The target is an ArsR family transcriptional regulator.

Target sequence: MIEHPGVEDVSVQQVLEALADPARRKVVHTLAHAASPLSCGSFDLPVGRSTSSHHFTVLRQAGLVRQYYIGTTKMNALRSEELERRFPGLLSAVVAAADAEAHQGGGAARGT

Starting nanobody, numbered sequentially along the chain: EVQLVESGGGLVQAGGSLRLSCAASGFTLSDYQNDWYRQAPGKQRVVVASIIDDSFMVYSNSVKGRFTISRDNAKNTVYLQMNSLKPEDTAVYYCAAIDVDSDSGTYAYWGQGTQVTVSS

Backbone model:
Amino acid sequence: MIEHPGVEDVSVQQVLEALADPARRKVVHTLAHAASPLSCGSFDLPVGRSTSSHHFTVLRQAGLVRQYYIGTTKMNALRSEELERRFPGLLSAVVAAADAEAHQGGGAARGT
Amino acid sequence: EVQLVESGGGLVQAGGSLRLSCAASGFTLSDYQNDWYRQAPGKQRVVVASIIDDSFMVYSNSVKGRFTISRDNAKNTVYLQMNSLKPEDTAVYYCAAIDVDSDSGTYAYWGQGTQVTVSS
């Protein structure tokens, strides 16, 4: 029951599987742009509490997010430096791709 | 028989140092967030240091730069190195464990405490 695995013990497969879900990518993207730890209530996820808790657990076990308590508030911090050392360029590429997808949203007039 | 046992407290002059130890039995400390908190007479308890994993620690502003939390996983023990001690650091110091997977911030386990007294 290791709450935060060392990034050396995490496979690229586990990281990719964790990032294959849109809600989990939204969490990671939000943390990357905030550049600071955020409480669980800071994420606008369109899912219930138990589903949100599962997503954070998957992210934590994949070495992407560190969770901890300050008082009764559960905080989330992106393990960006550790993951960049373990898998150079992986996290930054996913964040950049999420940015690109957000900018490509728009009206149906694009017709492609 | 889960236990956390603090030790290393005592009387010290201001500016001095102490190292507190918290030895765990019946569970593995590194599976949890580990906190040191303190409580002075008539005051609410205050968390002074937390270790979340071997590379991530959080400190209160009142002790940052003076206190260092660390953990020896082979000995199942967490430490608090306290330097540049001040009379306002006088308190009973406790170690505790929090299960981050839980939905609450309440301690799963905690010790009986060790007294630290800093004289001016």

All structures and outcomes here are computed rather than measured, so they are plausible predictions that remain unconfirmed.

## Round 1: D31V

What does D31V, a swap of acid for hydrophobe in the binder's CDR1, do to the design?

It ranks about level with the starting design, which remains the reference, the best design so far. D31 only grazes target M1, I2 and E3, and valine still grazes M1 and E3, so there is apparently little to lose. Binder D101 also loses its proximity to target E3, with no net benefit.

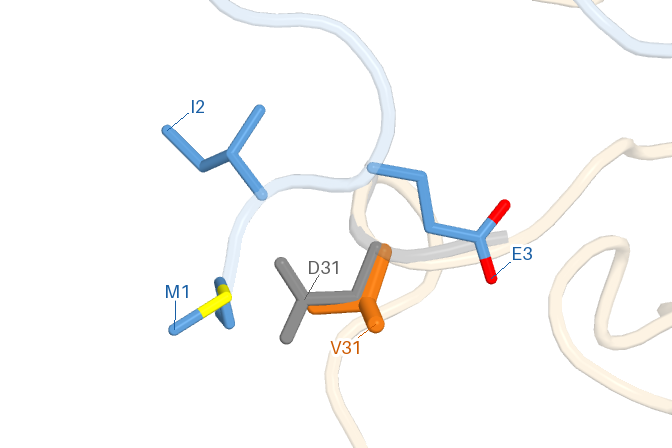
D31V near target M1, I2 and E3, with the old side chain in gray, the new one in orange and target residues in blue. Each close-up shows one of several predicted models, with close polar atoms joined by dashes; some don't hold up in repeat predictions, and the text doesn't count them.

## Round 2: G105Y

How does the binder fare when G105Y puts an aromatic ring into CDR3?

It becomes a poorer predicted binder. The glycine lightly touches target Y69 and G71, whereas the tyrosine rests against target T72. The new contact is not enough, perhaps because the loop relies on glycine's small size or backbone freedom.

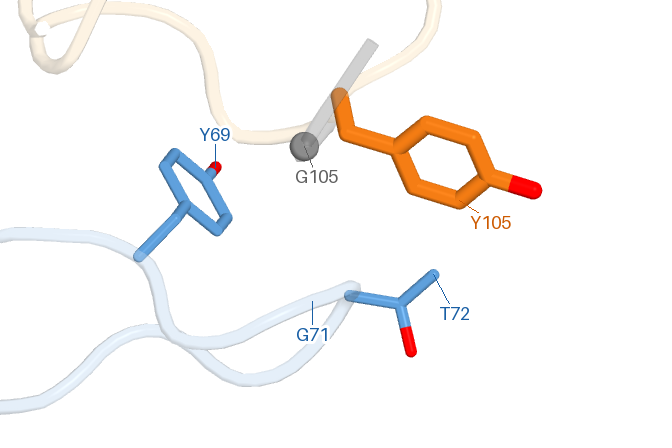
G105Y with target Y69, G71 and T72.

## Round 3: F56G and D101M

What follows from combining F56G in CDR2 with D101M in CDR3?

The pair ranks far lower. In the reference, F56 lies against target R66 and Y68, while D101 forms a salt bridge with target R60 and sits near E3. The variant cannot be placed reliably on the target. Losing the aromatic ring is a plausible cause, but this round cannot separate the mutations.

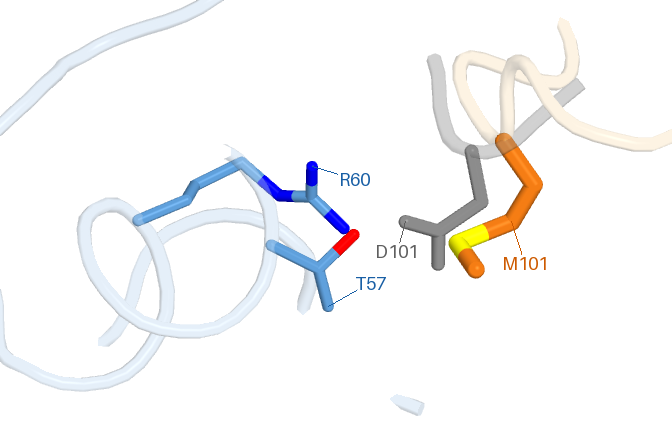
D101M with target T57 and R60, the variant overlaid on the reference pose.

## Round 4: D101A

What happens when D101A alone trims that CDR3 acid to a methyl group?

The result is a better predicted binder and becomes the new reference. Aspartate pairs with target R60 but also lies near the like charge of target E3, while alanine only brushes target E3, R60 and K74. Shedding a charge in these mixed surroundings may be worth more than the salt bridge.

Other changes could contribute. Binder D31 gains a hydrogen bond to the backbone of target M1, while binder V100 and S104 lose their backbone hydrogen bonds to target E3 and Y69, respectively.

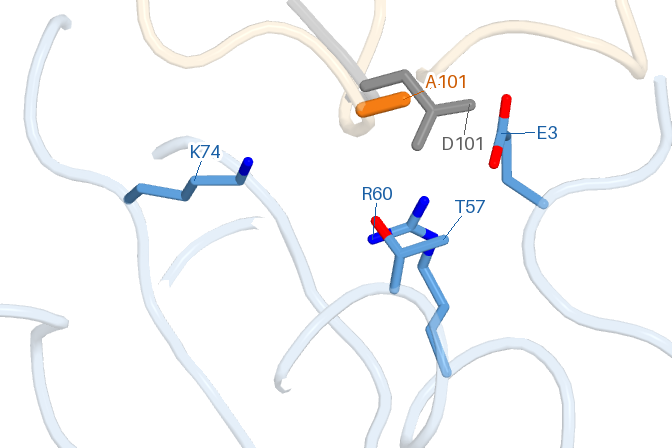
D101A with target E3, T57, R60 and K74.

## Round 5: D99T

With A101 in place, how does D99T, which neutralizes another CDR3 acid, compare?

It ranks far below the reference. D99 sits near the negative charge of target E3, whereas threonine merely skims target M1, and the whole binder shifts. Binder V47, F56 and A101 gain packing against target I70, A77 and Y69, respectively, but binder D31 loses its hold on target M1 and binder Q33 stops packing against target Y69. Threonine branches close to the backbone, which may reshape the loop.

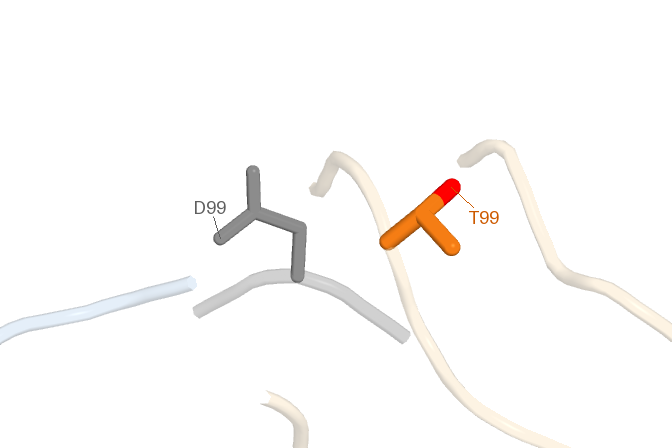
D99T, with the earlier binder overlaid on the variant's pose.

## Round 6: S102Y

What is the effect of enlarging a CDR3 serine through S102Y?

The variant is a poorer predicted binder. Both residues use their backbone to hydrogen-bond with target Y69 and K74, so the ring adds no contact. Binder D53 stops packing against target R66, but the contacts do not clearly explain the decline.

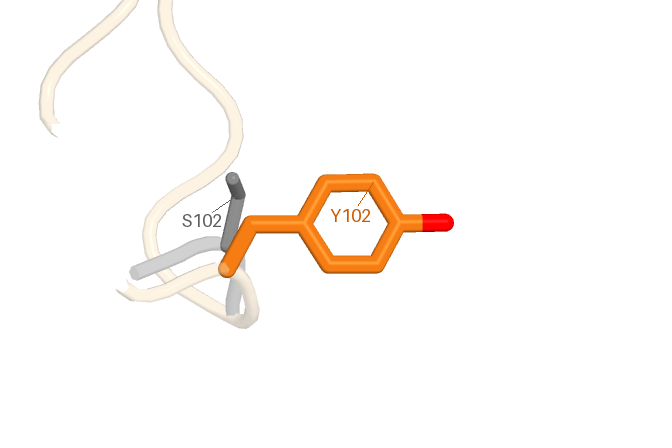
The binder's S102Y mutation in close-up.

## Round 7: Q33L

How does Q33L, from an amide to a hydrocarbon in CDR1, turn out?

It gives a far poorer predicted binder. Q33 nestles against target Y68 and Y69 and hydrogen-bonds to the Y69 backbone. With leucine, no dependable binding pose emerges. Leucine is similar in size but its side chain cannot make that bond, which suggests that the amide helps position the binder.

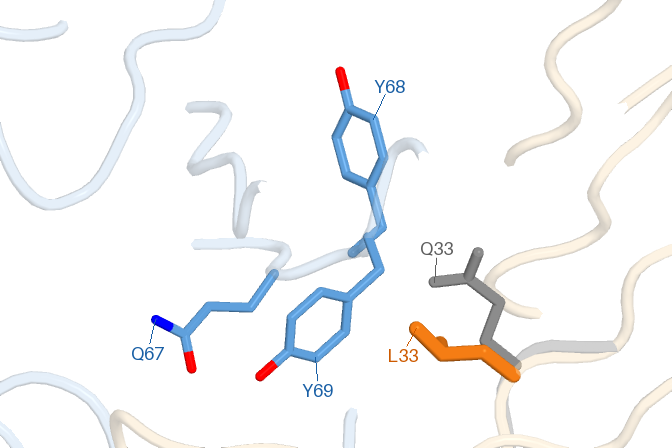
Q33L with target Q67, Y68 and Y69, the variant overlaid on the reference pose.

## Round 8: A108P

What comes of stiffening the CDR3 backbone with A108P?

The ranking is essentially unchanged, and the reference keeps its alanine. Neither residue makes lasting contact with the target. Binder D53 again loses its packing against target R66, so that loss alone seems to matter little.

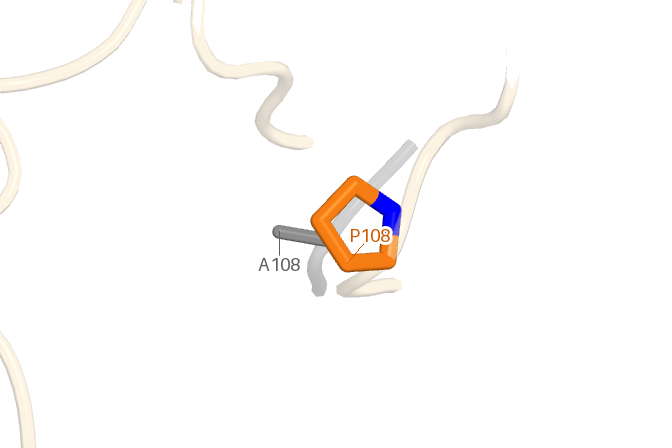
The binder's A108P mutation in close-up.

## Round 9: D99N

Where does the design rank when D99N turns the CDR3 acid into an amide?

It ranks alongside the reference and is not adopted. Asparagine removes the like-charge pairing with target E3 and lightly touches target E3 and Y69. Because it keeps aspartate's shape and threonine does not, shape appears to count for more than charge at this position.

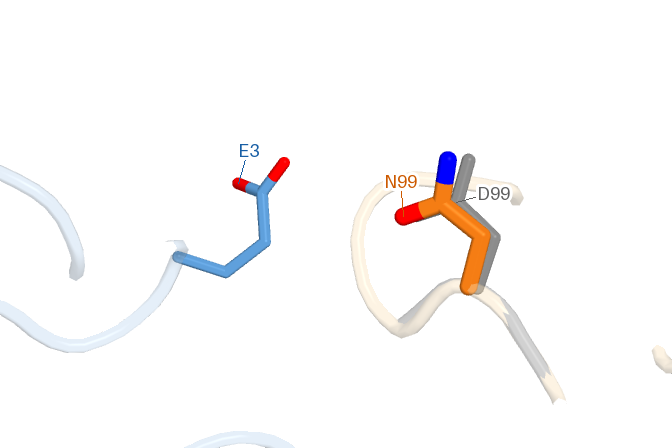
D99N beside target E3.

## Round 10: D53F and A101V

How do the hydrophobic mutations D53F in CDR2 and A101V in CDR3 perform together?

They make a much poorer predicted binder. D53 lies against target H4 and R66 and forms a salt bridge with R66, while phenylalanine keeps only the H4 contact. V101 presses against target E3, which alanine just brushes. Binder D31 also loses its grip on target M1, and binder I52 its packing against target R66. The broken salt bridge is a likely contributor, though either mutation could be costly.

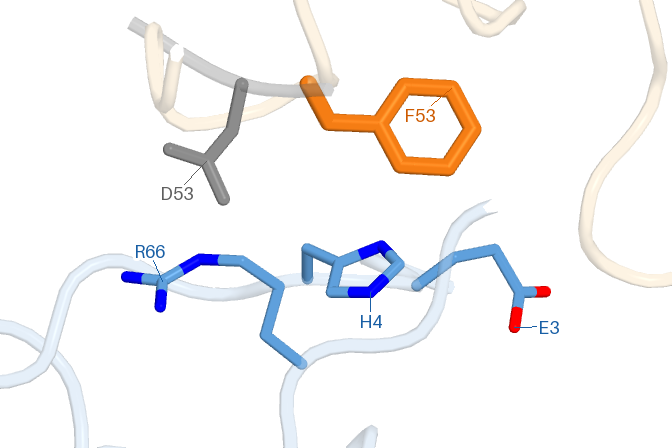
D53F with target E3, H4 and R66.

## Round 11: D53Y

What does D53Y do on its own at the same CDR2 position?

This variant ranks lower. Tyrosine stays against target H4 and adds a hydrogen bond to the backbone of target Q67, but gives up the R66 salt bridge. Binder D31 and I52 suffer the same losses as in round 10. Both aromatic replacements accompany a decline, suggesting that a small acid suits the neighborhood of target R66.

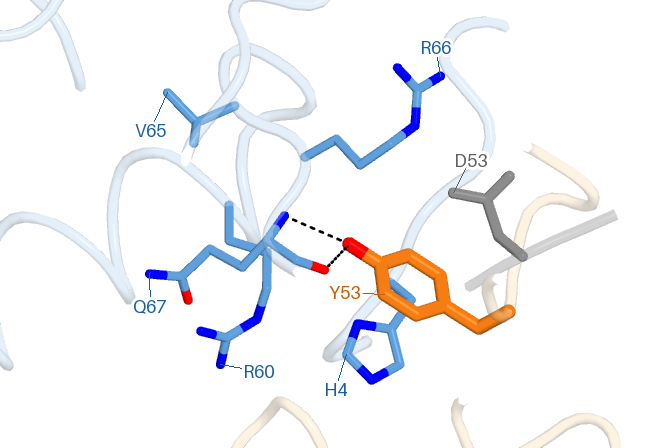
D53Y with target H4, R60, V65, R66 and Q67.

## Round 12: D31I and S55M

What results from pairing D31I in CDR1 with S55M in CDR2?

The design holds about the same rank, and neither mutation is kept. I31 only skims target M1 and E3, losing aspartate's packing and hydrogen bond with M1. M55 trades serine's hydrogen bond to target R66 for a glancing touch. Binder A101 gains packing against target E3, while binder D53 loses it against target R66. The lost hydrogen bonds seem either dispensable or compensated.

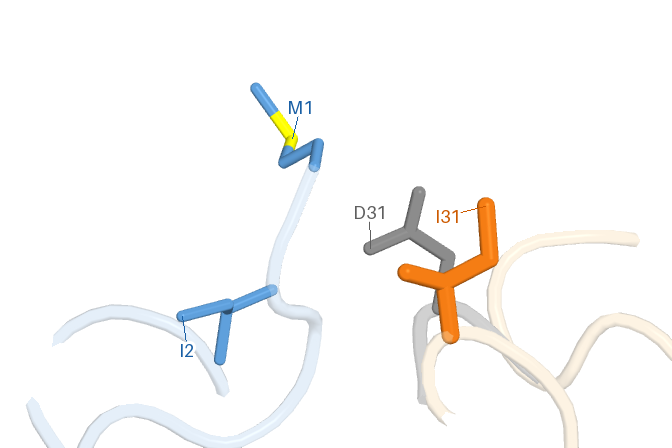
D31I with target M1 and I2.

## Round 13: I52L and F56M

How does the design respond to I52L and F56M, which both keep hydrophobic side chains in CDR2?

It ranks far lower. I52 and F56 both sit against target R66 and Y68, and the variant has no trustworthy placement. This patch may need particular shapes as well as hydrophobicity, although the share of each mutation is unknown.

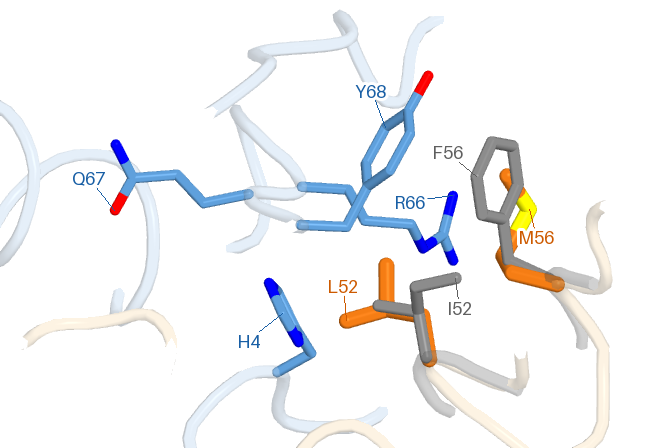
I52L and F56M with target H4, R66, Q67 and Y68, the variant overlaid on the reference pose.

## Round 14: A101D and S104D

What happens when A101D and S104D add negative charge to CDR3?

A far poorer predicted binder results. D101 regains its salt bridge with target R60, and binder V100 its backbone hydrogen bond to target E3. D104 grazes target Y69, as serine does, and also T72. Meanwhile, binder D103 loses a salt bridge with target K74. The result agrees with round 4, and crowding more acids into an already acidic loop may add to the cost.

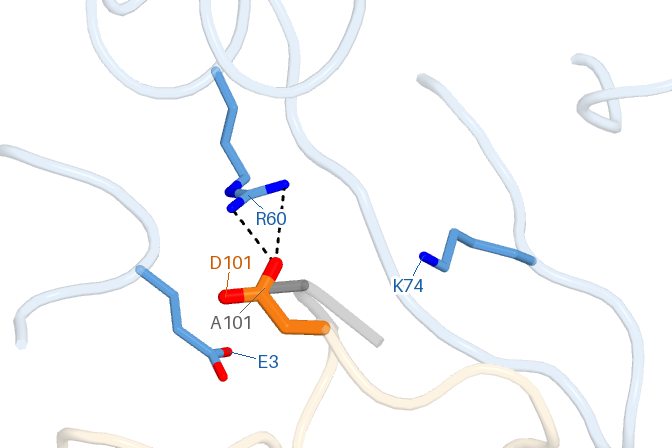
A101D with target E3, R60 and K74.

## Round 15: Q33W

How does Q33W, which brings a large aromatic side chain to CDR1, compare with the reference?

It ranks much lower. Glutamine's packing against target Y68 and Y69 and its bond to the Y69 backbone give way to a complex with no reliable pose. Since leucine fares similarly, the site probably needs glutamine's slim shape and hydrogen-bonding geometry.

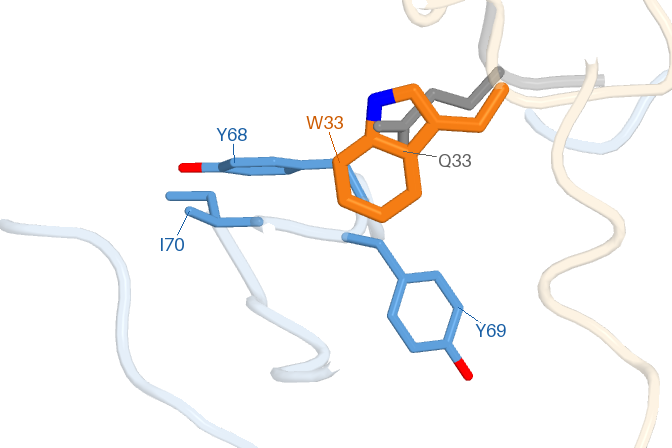
Q33W with target Y68, Y69 and I70, the variant overlaid on the reference pose.

## Round 16: S55D and G105Y

What is the outcome of S55D in CDR2 together with G105Y in CDR3?

The combination is a far poorer predicted binder. S55 hydrogen-bonds to target R66, but aspartate finds no stable partner despite its complementary charge. Y105 leans on target T72 and loses the backbone hydrogen bond that G105 makes to target Y69 in this reference. Binder D31 loses its hold on target M1, and binder D53 its packing against target R66. G105Y ranks lower by itself in round 2, so it probably explains part of the drop.

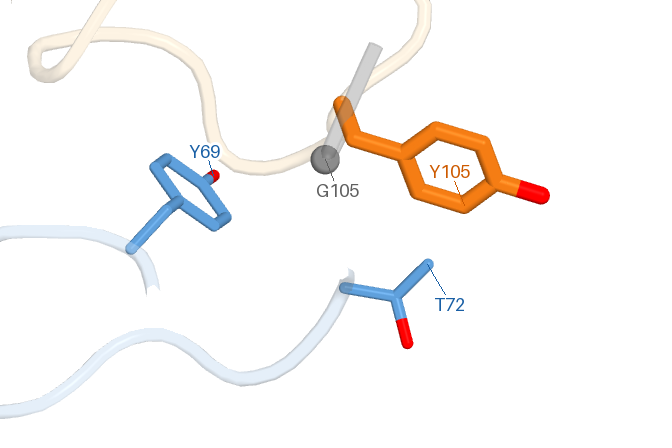
G105Y with target Y69 and T72.

## Round 17: D31E and S55Y

What do the larger side chains of D31E in CDR1 and S55Y in CDR2 bring?

The pair ranks higher, and both mutations join D101A in the new reference. E31 preserves aspartate's packing against target M1 and its hydrogen bond to the M1 backbone. Y55 exchanges serine's hydrogen bond to target R66 for light contact with target G6, R66 and E82, and binder D53 stops packing against R66. These contacts offer no clear reason for the gain, and neither mutation can be credited alone.

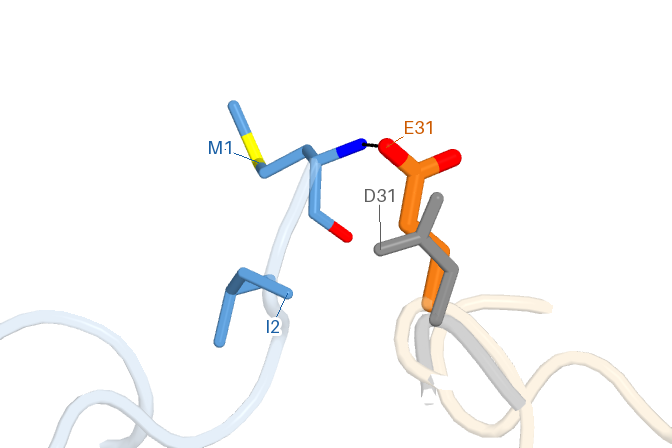
D31E with target M1 and I2.

## Round 18: I52E

What happens when I52E places a CDR2 acid near target R66?

The design ranks far below the reference. Isoleucine fits against target R66 and Y68, while the glutamate variant finds no convincing pose. Arginine offers a hydrocarbon stem as well as a charged tip, and this position probably needs nonpolar packing against that stem and the neighboring ring.

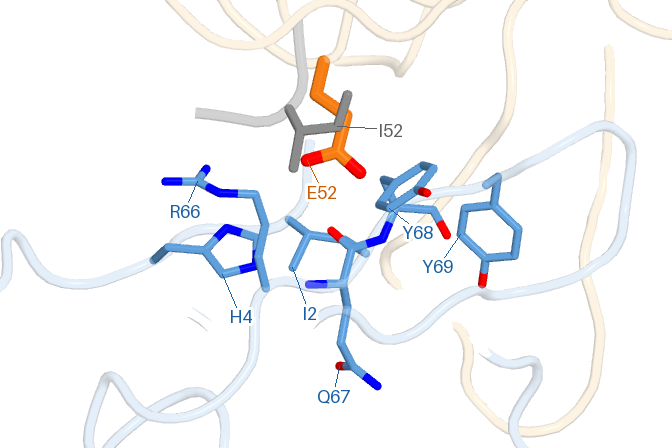
I52E with target I2, H4, R66, Q67, Y68 and Y69, the variant overlaid on the reference pose.

## Round 19: S30R and S104R

How does added positive charge, from S30R in CDR1 and S104R in CDR3, affect the design?

It ranks about the same, so the reference stands. R30 packs against target I2, which serine only brushes, and R104 grazes target Y69 just as serine does. Neither arginine forms a salt bridge, which may be why the charge makes little difference.

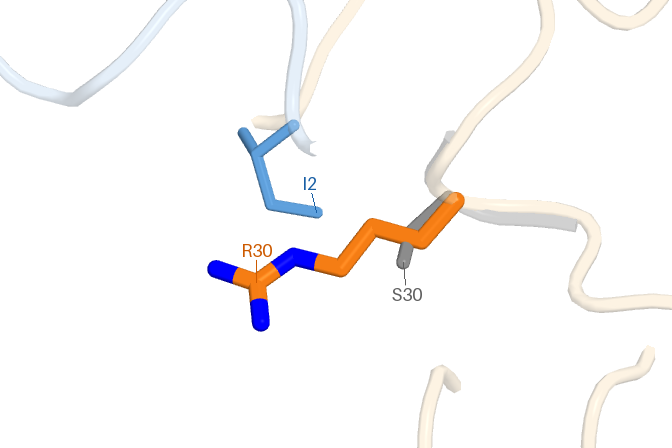
S30R beside target I2.

## What the predictions favor

The best design overall comes from round 17. It carries D31E, S55Y and D101A, has a confidently modelled interface, and is a far better predicted binder than the starting nanobody.

Final sequence: EVQLVESGGGLVQAGGSLRLSCAASGFTLSEYQNDWYRQAPGKQRVVVASIIDDYFMVYSNSVKGRFTISRDNAKNTVYLQMNSLKPEDTAVYYCAAIDVASDSGTYAYWGQGTQVTVSS

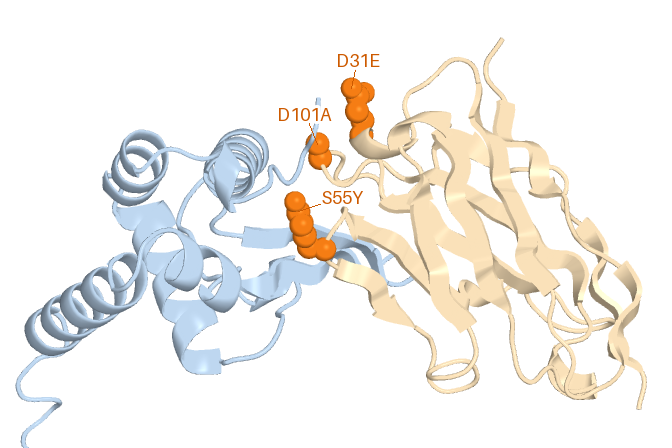
The final complex, with the target in pale blue, the binder in pale orange and the side chains from D31E, S55Y and D101A as orange spheres.

The predictions favor a binder fitted closely to the target strand that carries R66, Y68 and Y69. Binder Q33 supplies an amide that bonds to the strand's backbone. Hydrophobic binder residues cover its side chains: I52 and F56 on target R66 and Y68, V58 on Y68, and I98 on Y69. A small acid at binder position 53 pairs with target R66.

In CDR3, backbone shape appears central. Binder V100, S102 and G105 make backbone hydrogen bonds with target Y69 or K74, and binder D103 forms a salt bridge with K74. The favored loop has alanine at 101, serine at 102, glycine at 105, and aspartate or asparagine at 99. Binder positions 30, 31, 55, 104 and 108 accept some variation, with E31 and Y55 favored as a pair.

The predictions argue against leucine or tryptophan at binder position 33, an acid at 52, threonine at 99, and aromatic rings at 53, 102 or 105. Combinations that replace F56 or add acids to CDR3 also rank far lower. An opposite charge nearby on the target is not enough reason to choose a charged residue, since its fit and its other neighbors seem to matter as well.